The starting design was a 71-residue helical minibinder directed at a Clp R domain-containing protein from Actinomycetes.

Target sequence: MLVLDRLIAKSPFAVVVTAALEESRRRGDRRLGTEHLLLGLLHDPDSALALGIGLAEARAALDRLDRAALAALGIEVEGLRPAEVPARRGKLTLGAFTSGARAVVNEAIGGTPRPRDPAQLLRVLVKLSPPDPAADLLAELGVDREAVHRWLDSRT

Starting binder sequence: DDDPNDDAAERMGRLLGYVLAQLKARLKAGEMSKEEVRREIERIRKNLMKMEGVSPAVLDEFARQAREVLA

Here is the predicted structure of the unmutated complex.
Amino acid sequence: MLVLDRLIAKSPFAVVVTAALEESRRRGDRRLGTEHLLLGLLHDPDSALALGIGLAEARAALDRLDRAALAALGIEVEGLRPAEVPARRGKLTLGAFTSGARAVVNEAIGGTPRPRDPAQLLRVLVKLSPPDPAADLLAELGVDREAVHRWLDSRT
Amino acid sequence: DDDPNDDAAERMGRLLGYVLAQLKARLKAGEMSKEEVRREIERIRKNLMKMEGVSPAVLDEFARQAREVLA
């Protein structure tokens, strides 16, 4: 996967994907999902502006969704502490992505060998529907997905 | 290989792993006894069995990690 390592270092698209991996590791997750792609996207200023939300706000919203899911299991967690999961040092591989996250990235690339623009990722992510974790996160944040689509279209 | 519930299953597995890590930390800190941890694990398992759409893979991984906590 040496090519992926080099790609990650060089473009705004690659920076966002790297940030998504970091968000996944920050949360102790073994695989990178669509919710992590959204968090990674918020490291891109233009994408954050288009969505009208900030990274800290989105991290808190994902925590709220996690607490709600735990509550549905009958688990009330007060004084929640981060999981002690060793950060896995390693290369970004396709095996690390969930099926949904791979599909999102593949569509955003669109046959282009060197994607450059994070807006391509944003366009795919805002098309997702519940119960997809990224779609749930966008809903929790109150994102107007149609306004984002109009914003993306106006830039061409 | 294209499981439409793969992302949802991954999220549930993450949350359950987080809960088990918290129980293990409390056990190691002496804040919970092994029997208290065992009761909590069984209560969570029962709630998971009541939920619709919980994949067998999620239940199997939960059971595996729970055994590690209680070992």

The binder sat on the target through its first two helices. On helix 1, Asp7 and Glu10 lay against the target's Thr98, while Arg11 and Arg14 formed salt bridges with the target's Asp66. Further along, the binder's Met12, Leu15 and Val19, together with Ile44, Leu48 and Met51 from helix 2 and the following loop, covered a hydrophobic patch formed by the target's Leu70, Leu73 and Ile75. The binder's Arg43 and Asn47 hydrogen-bonded to the backbone beside that patch. All structures and binding outcomes described here were computed, and none was measured.

Modeling suggested that, upon R11Y/R14D/I44T, the binder lost affinity for the target. The variant could not be placed reliably, so its contacts were unknown. The substitutions removed both arginines that had paired with the target's Asp66, put an acid at position 14 near the target's Asp29 and Asp66, and made the side chain facing the target's Ile75 smaller and more polar. Charge repulsion or weaker packing could have been responsible, but no substitution could be singled out. The starting design remained the running best.

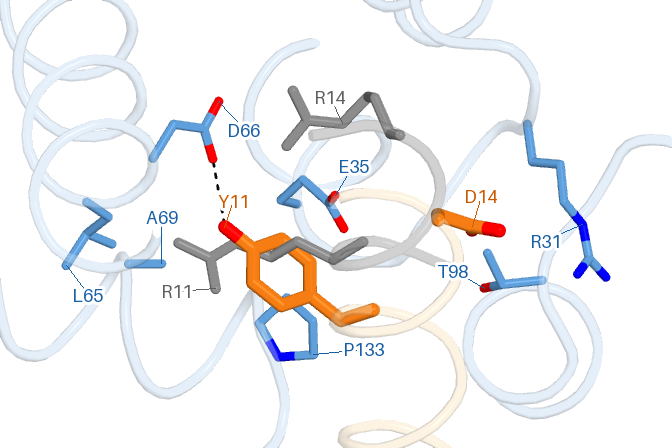
R11Y and R14D near the target's Arg31, Glu35, Asp66 and Pro133, with old side chains in gray, new ones in orange and target residues in blue. Only one of the repeated predictions is pictured each time, with dashes for its possible hydrogen bonds; the text goes by what most predictions agree on, which may be fewer bonds.

The interaction made by the Y18R variant was predicted to keep the strength of the running best. Tyr18, on helix 1, had rested against the target's Arg81. The arginine instead formed salt bridges with the target's Asp29 and Asp66 and hydrogen-bonded to the backbone of its Arg27. Proximity to the positive charge of Arg27 and loss of the aromatic contact may have offset those gains. The substitution was not kept on its own.

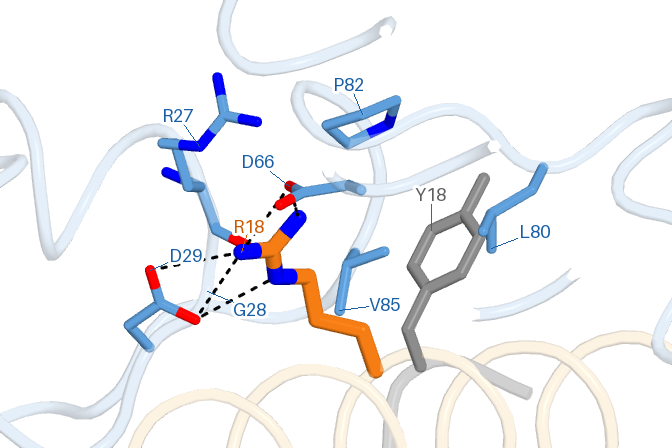
Y18R with the target's Arg27, Asp29, Asp66 and Val85.

The D7S/Y18R/A57K variant's modeled grip on the target was tighter than before. The binder's Asp7 had hydrogen-bonded to the target's Thr98 and Gly100, but lay close to the like-charged Asp132. Ser7 hydrogen-bonded to that aspartate instead. Arg18 again paired with the target's Asp29 and Asp66, while position 57, on helix 3, made no lasting contact as either residue. Since Y18R alone had been neutral, relief of repulsion at position 7 was a plausible explanation, though it was not isolated. This variant became the running best.

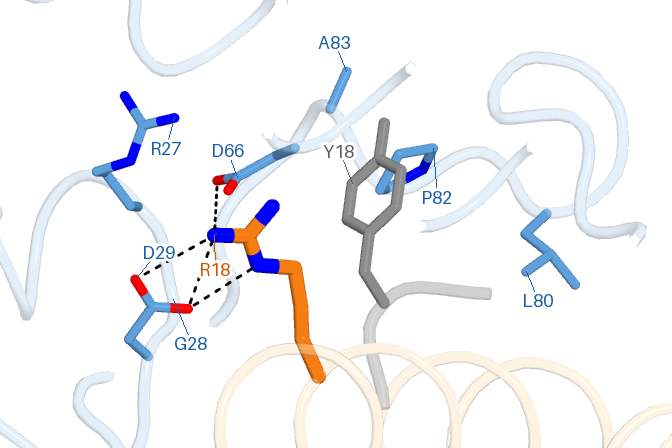
Y18R with the target's Arg27, Gly28, Asp29 and Asp66.

With L15K, the predicted association of the binder with the target deteriorated sharply, and no reliable bound arrangement emerged. Leu15, in the middle of helix 1, had packed against the target's Asp66, close to its Ala69 and Leu70. A neighboring acid might seem to invite lysine, but burying a charge at the edge of a hydrophobic patch probably cost more than an ion pair could repay. Leucine stayed.

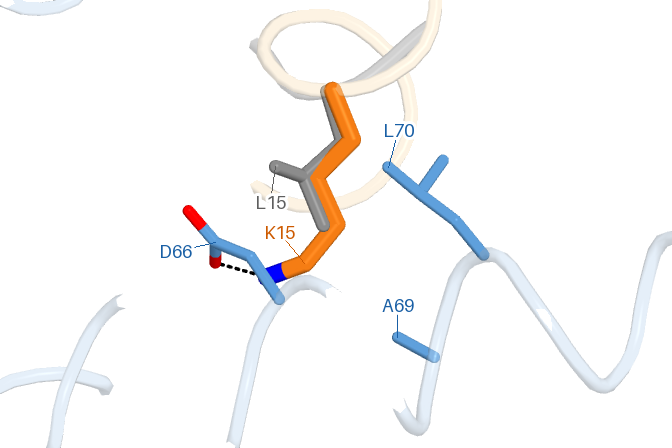
L15K with the target's Asp66, Ala69 and Leu70.

Computed binding to the target, given R11Y/G17S, rose greatly. The binder's Arg11 had formed a salt bridge with the target's Asp66, hydrogen-bonded to the Leu65 backbone and touched Pro133. Tyr11 packed against both Asp66 and Pro133 and hydrogen-bonded to the side chain and backbone of Asp66. A rigid ring with a polar tip appeared well suited to a site that was part proline and part acid. Binder position 17 made no persistent contact before or after, although this variant alone could not divide the credit. Both substitutions entered the running best.

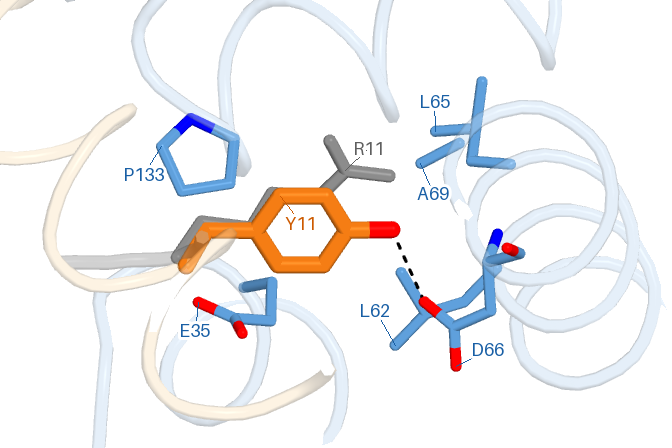
R11Y with the target's Leu65, Asp66, Ala69 and Pro133.

Modeling suggested that R43H cost the binder affinity for the target. On helix 2, histidine preserved the hydrogen bond that arginine had made to the backbone of the target's Gly74, so the local contacts did not explain the loss. Elsewhere, the binder's Tyr11 stopped packing against the target's Asp66, which may have reflected a small shift in how the binder sat. Arg43 was retained.

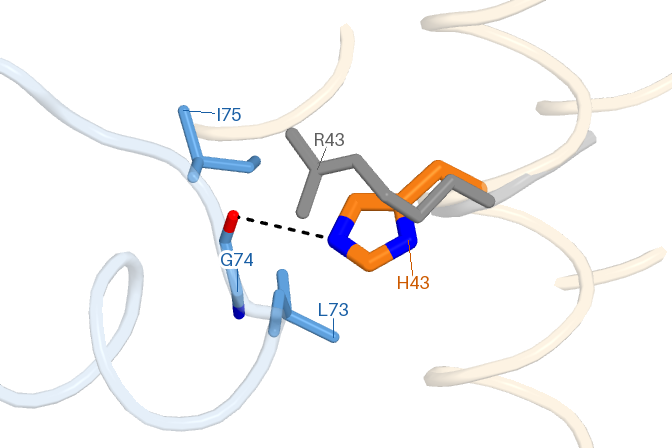
R43H with the target's Leu73, Gly74 and Ile75.

The modeled interaction made by the D2Y variant gained strength over the running best. Asp2, in the binder's N-terminal loop, had touched the target's Leu128 while lying near its negatively charged Asp132. Tyrosine kept the Leu128 contact, extended over the target's Gly100 and Ala103, and hydrogen-bonded to Asp132. As at position 7, a hydroxyl had replaced an acid near Asp132, and the benefit probably came from removing repulsion while adding contact. D2Y was carried forward.

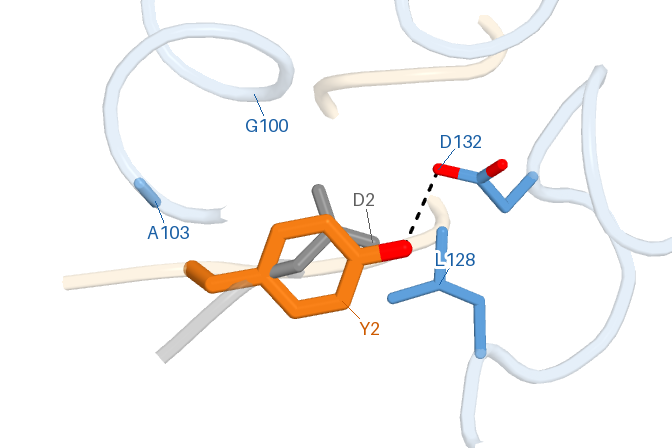
D2Y with the target's Gly100, Ala103, Leu128 and Asp132.

The L23Y/Q65E variant's predicted grip was no tighter or looser than before. Binder position 23, on helix 1, had no lasting target contact with either side chain, and Glu65, on helix 3, only grazed the target's Arg30, where glutamine had made no steady contact. A salt bridge appeared between the binder's Glu31 and the target's Arg81 without evident benefit. Both substitutions seemed too peripheral to matter, and neither was kept.

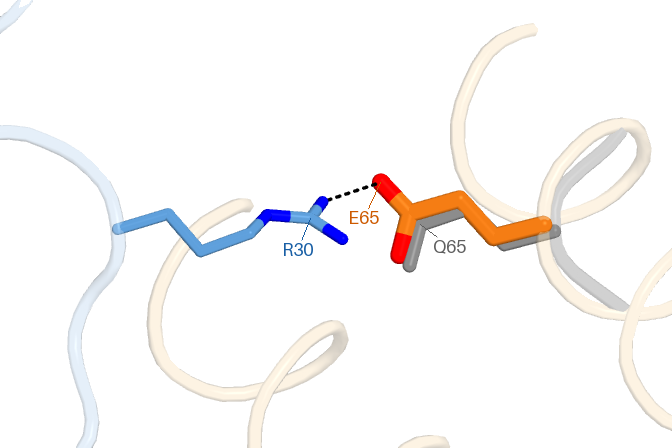
Q65E with the target's Arg30.

With N5E, the computed association seemed to hold. Near the start of helix 1, glutamate leaned on the target's Pro131 as asparagine had, suggesting that this contact did not need an amide. The binder's Tyr2 lost its packing on the target's Gly100 and Ala103, so that part of its contact was apparently dispensable here. The running best was unchanged.

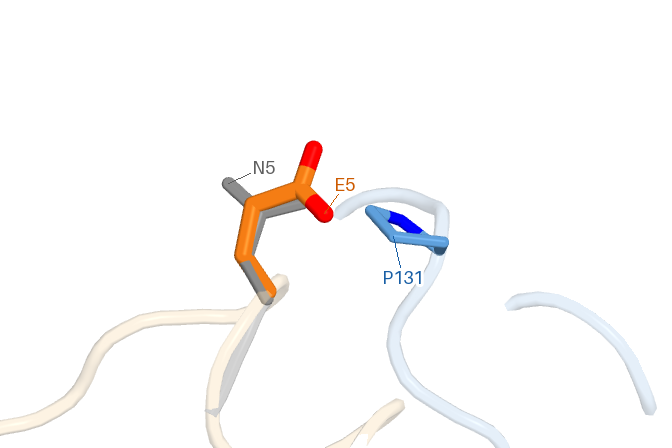
N5E with the target's Pro131.

Predicted binding, given Y11R, dropped steeply. The restored arginine formed a salt bridge with the target's Asp66 and still touched Pro133, but tyrosine's packing and hydrogen bonds at Asp66 were gone. The binder's Leu15 also lost contact with the target's Leu70. Because Ser17 remained in place, this reversal isolated the value of Tyr11: a well-fitted neutral side chain was favored over a complementary charge. Tyrosine stayed.

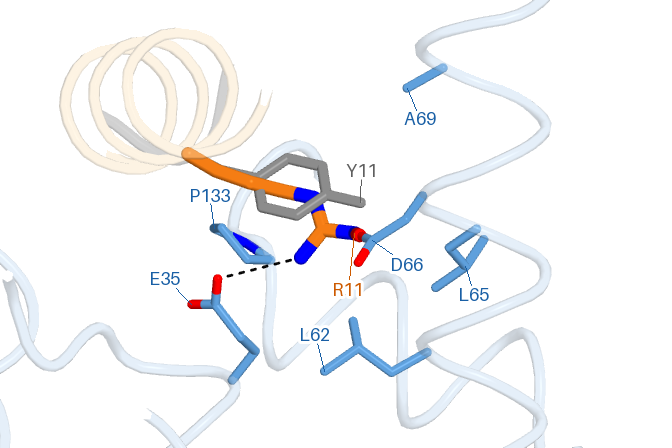
Y11R with the target's Leu65, Asp66, Ala69 and Pro133.

Modeling suggested that, upon R14Q, the binder retained its affinity for the target. In the running best, Arg14 lay against the target's Asp29 and paired with its Glu35. Glutamine gave up the salt bridge but kept the Asp29 contact, touched the target's Arg31, and hydrogen-bonded to the backbone of Arg30 and Arg31. Those interactions may have compensated, making positive charge optional at this position. The substitution was not adopted.

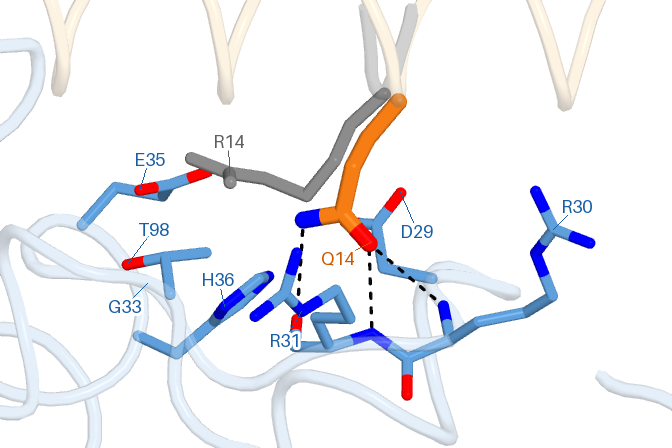
R14Q with the target's Asp29, Arg30, Arg31 and Glu35.

The interaction made by the M12L/R18P variant was predicted to lose strength against the running best. The binder's Met12 had only brushed the target's Ala69 and Leu73, and leucine made no steady contact. Arg18 had lain along the target's loop from Arg27 to Asp29 and paired with Asp29 and Asp66, all of which proline gave up. Proline also lacks a backbone NH and could have distorted helix 1. Position 18 was the likelier cause, though it was not tested separately, and the variant was set aside.

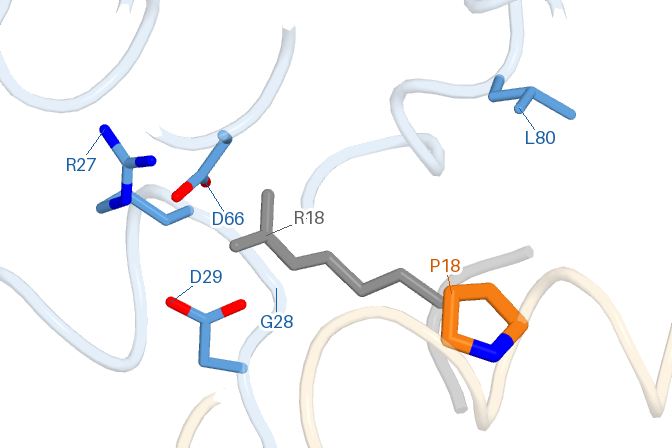
R18P with the target's Arg27, Gly28, Asp29 and Asp66.

The N5D/S7K/R18Q variant's modeled grip was much looser than before. The binder's Asp5 scarcely reached the target's Pro131, on which asparagine had packed. Lys7 touched the target's Gly100 and Asp132, but lost serine's hydrogen bond and formed no salt bridge. Gln18 hydrogen-bonded to the target's Asp29 in place of arginine's ion pairs. The binder's Arg14 took up pairing with Asp29 and Asp66, evidently without rescuing the variant. The loss may have accumulated over several sites, and none of the substitutions was kept.

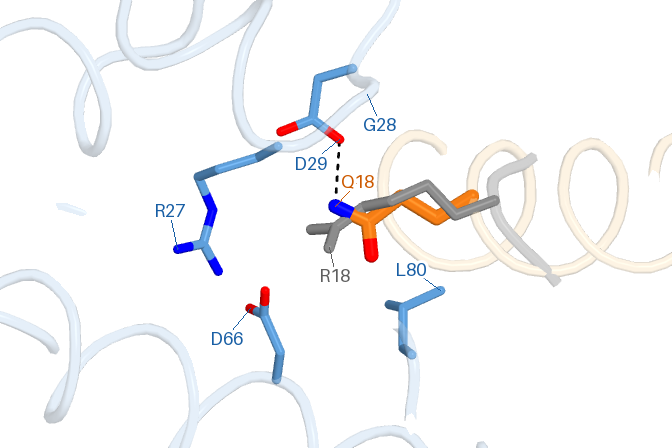
R18Q with the target's Arg27, Asp29 and Asp66.

With P4Y, the predicted association seemed to deteriorate. Pro4, at the start of helix 1, had rested on the target's Asp132. Tyrosine added contact with the target's Leu128 and Ser129, while the binder's Asn5 came away from the target's Pro131. Proline often suits the first turn of a helix, and its rigidity may have positioned this segment better than a larger side chain could. Pro4 was retained.

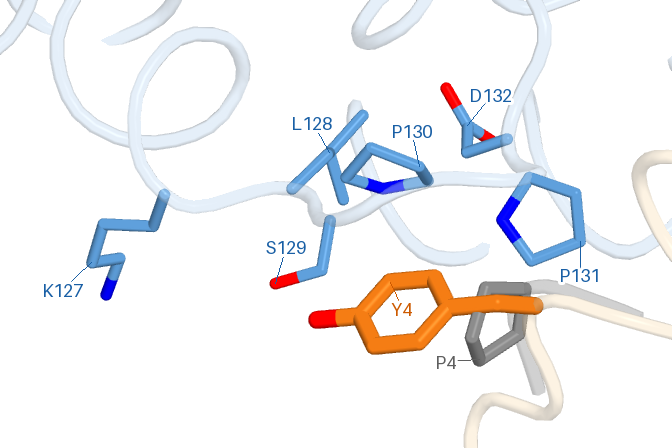
P4Y with the target's Leu128, Ser129, Pro131 and Asp132.

Computed binding, given L48I, stayed level. On helix 2, isoleucine packed against the target's Leu73 just as leucine had, and nothing changed elsewhere in the interface. The site appeared to accept either shape of aliphatic side chain. Leucine remained in the running best.

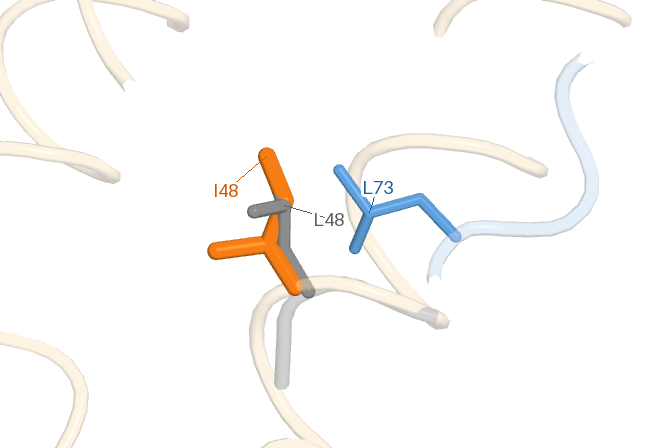
L48I with the target's Leu73.

Modeling suggested that S7D/Y11W/I44T greatly reduced the binder's affinity. Asp7 hydrogen-bonded to the target's Thr98, Ser99 and Gly100, but again faced the like charge of Asp132, and the binder's Glu10 lost its own hydrogen bonds to Thr98 and Ser99. Trp11 packed on the target's Leu65, Ala69 and Pro133 without tyrosine's hydrogen bonds to Asp66. Thr44 still touched the target's Ile75, with less nonpolar surface to offer than isoleucine. Each could have contributed, and the variant was discarded.

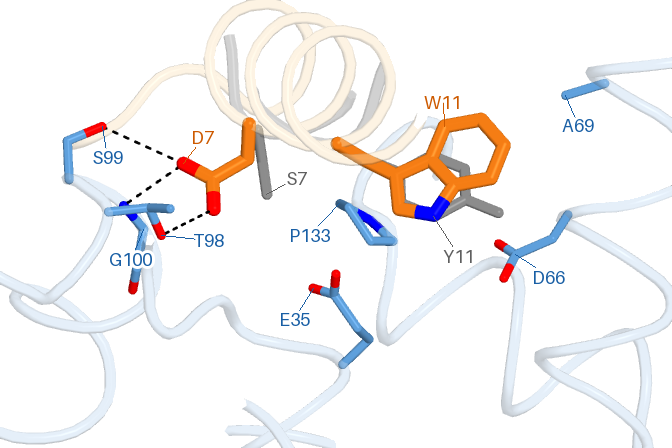
Y11W and S7D with the target's Asp66, Ala69, Thr98, Ser99, Gly100 and Pro133.

The modeled interaction made by the R18Q/L48S variant lost strength against the running best. Gln18 hydrogen-bonded to the target's Asp29 but lacked arginine's salt bridges and loop packing. Ser48 hardly reached the target's Leu73, which leucine had covered. Either loss could have weakened the interface, and neither substitution was carried forward.

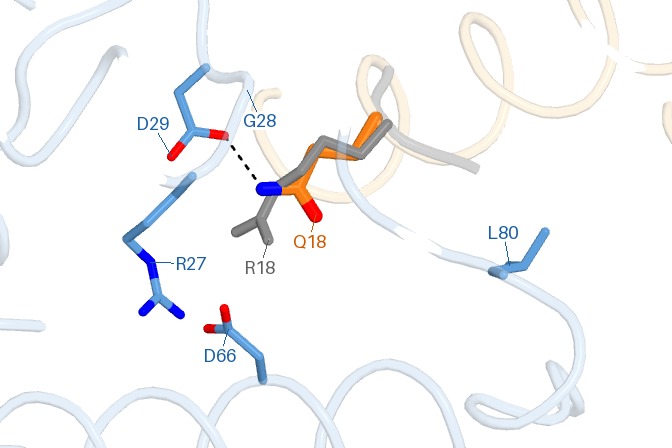
R18Q with the target's Arg27, Gly28, Asp29 and Asp66.

The best design overall combined D2Y/D7S/R11Y/G17S/Y18R/A57K. It was predicted to bind far better than the starting design, with a confidently modeled interface.

Final binder sequence: DYDPNDSAAEYMGRLLSRVLAQLKARLKAGEMSKEEVRREIERIRKNLMKMEGVSPKVLDEFARQAREVLA

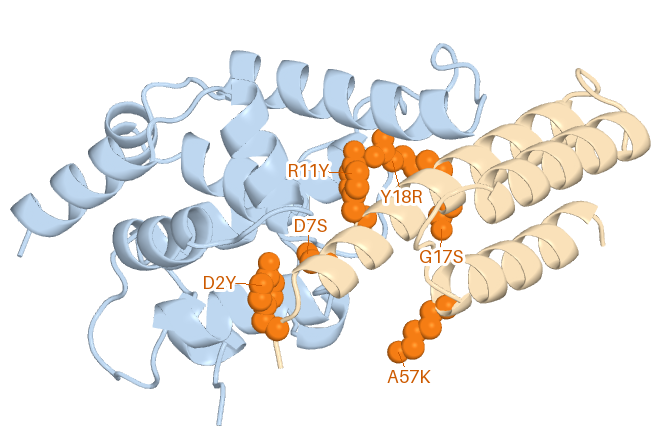
The final complex, with the target in pale blue, the binder in pale orange and side chains that differ from the start as orange spheres.

For this target, the predictions most clearly favored tyrosine at binder position 11, packing on the target's Pro133 and hydrogen-bonding to its Asp66. Near the target's Asp132, they favored neutral hydroxyl-bearing residues over acids: Tyr2 and, less certainly, Ser7, with Pro4 preserved between them. Arg18 suited the target's Asp29 and Asp66, although it gave no gain alone and was only ever removed alongside other substitutions. Position 14 accepted arginine or glutamine.

Over the target's Leu70, Leu73 and Ile75, the predictions favored keeping the binder nonpolar, with Leu15, leucine or isoleucine at position 48, and probably Ile44, while Arg43 was preferred to histidine at the rim. They argued against lysine at position 15, arginine at 11 and tyrosine at 4. Aspartate at 14, tryptophan at 11, proline at 18 and small polar residues at 44 or 48 appeared only in losing combinations and remained suspect. Throughout, an available salt bridge was a poorer guide to predicted affinity than the fit of the whole side chain.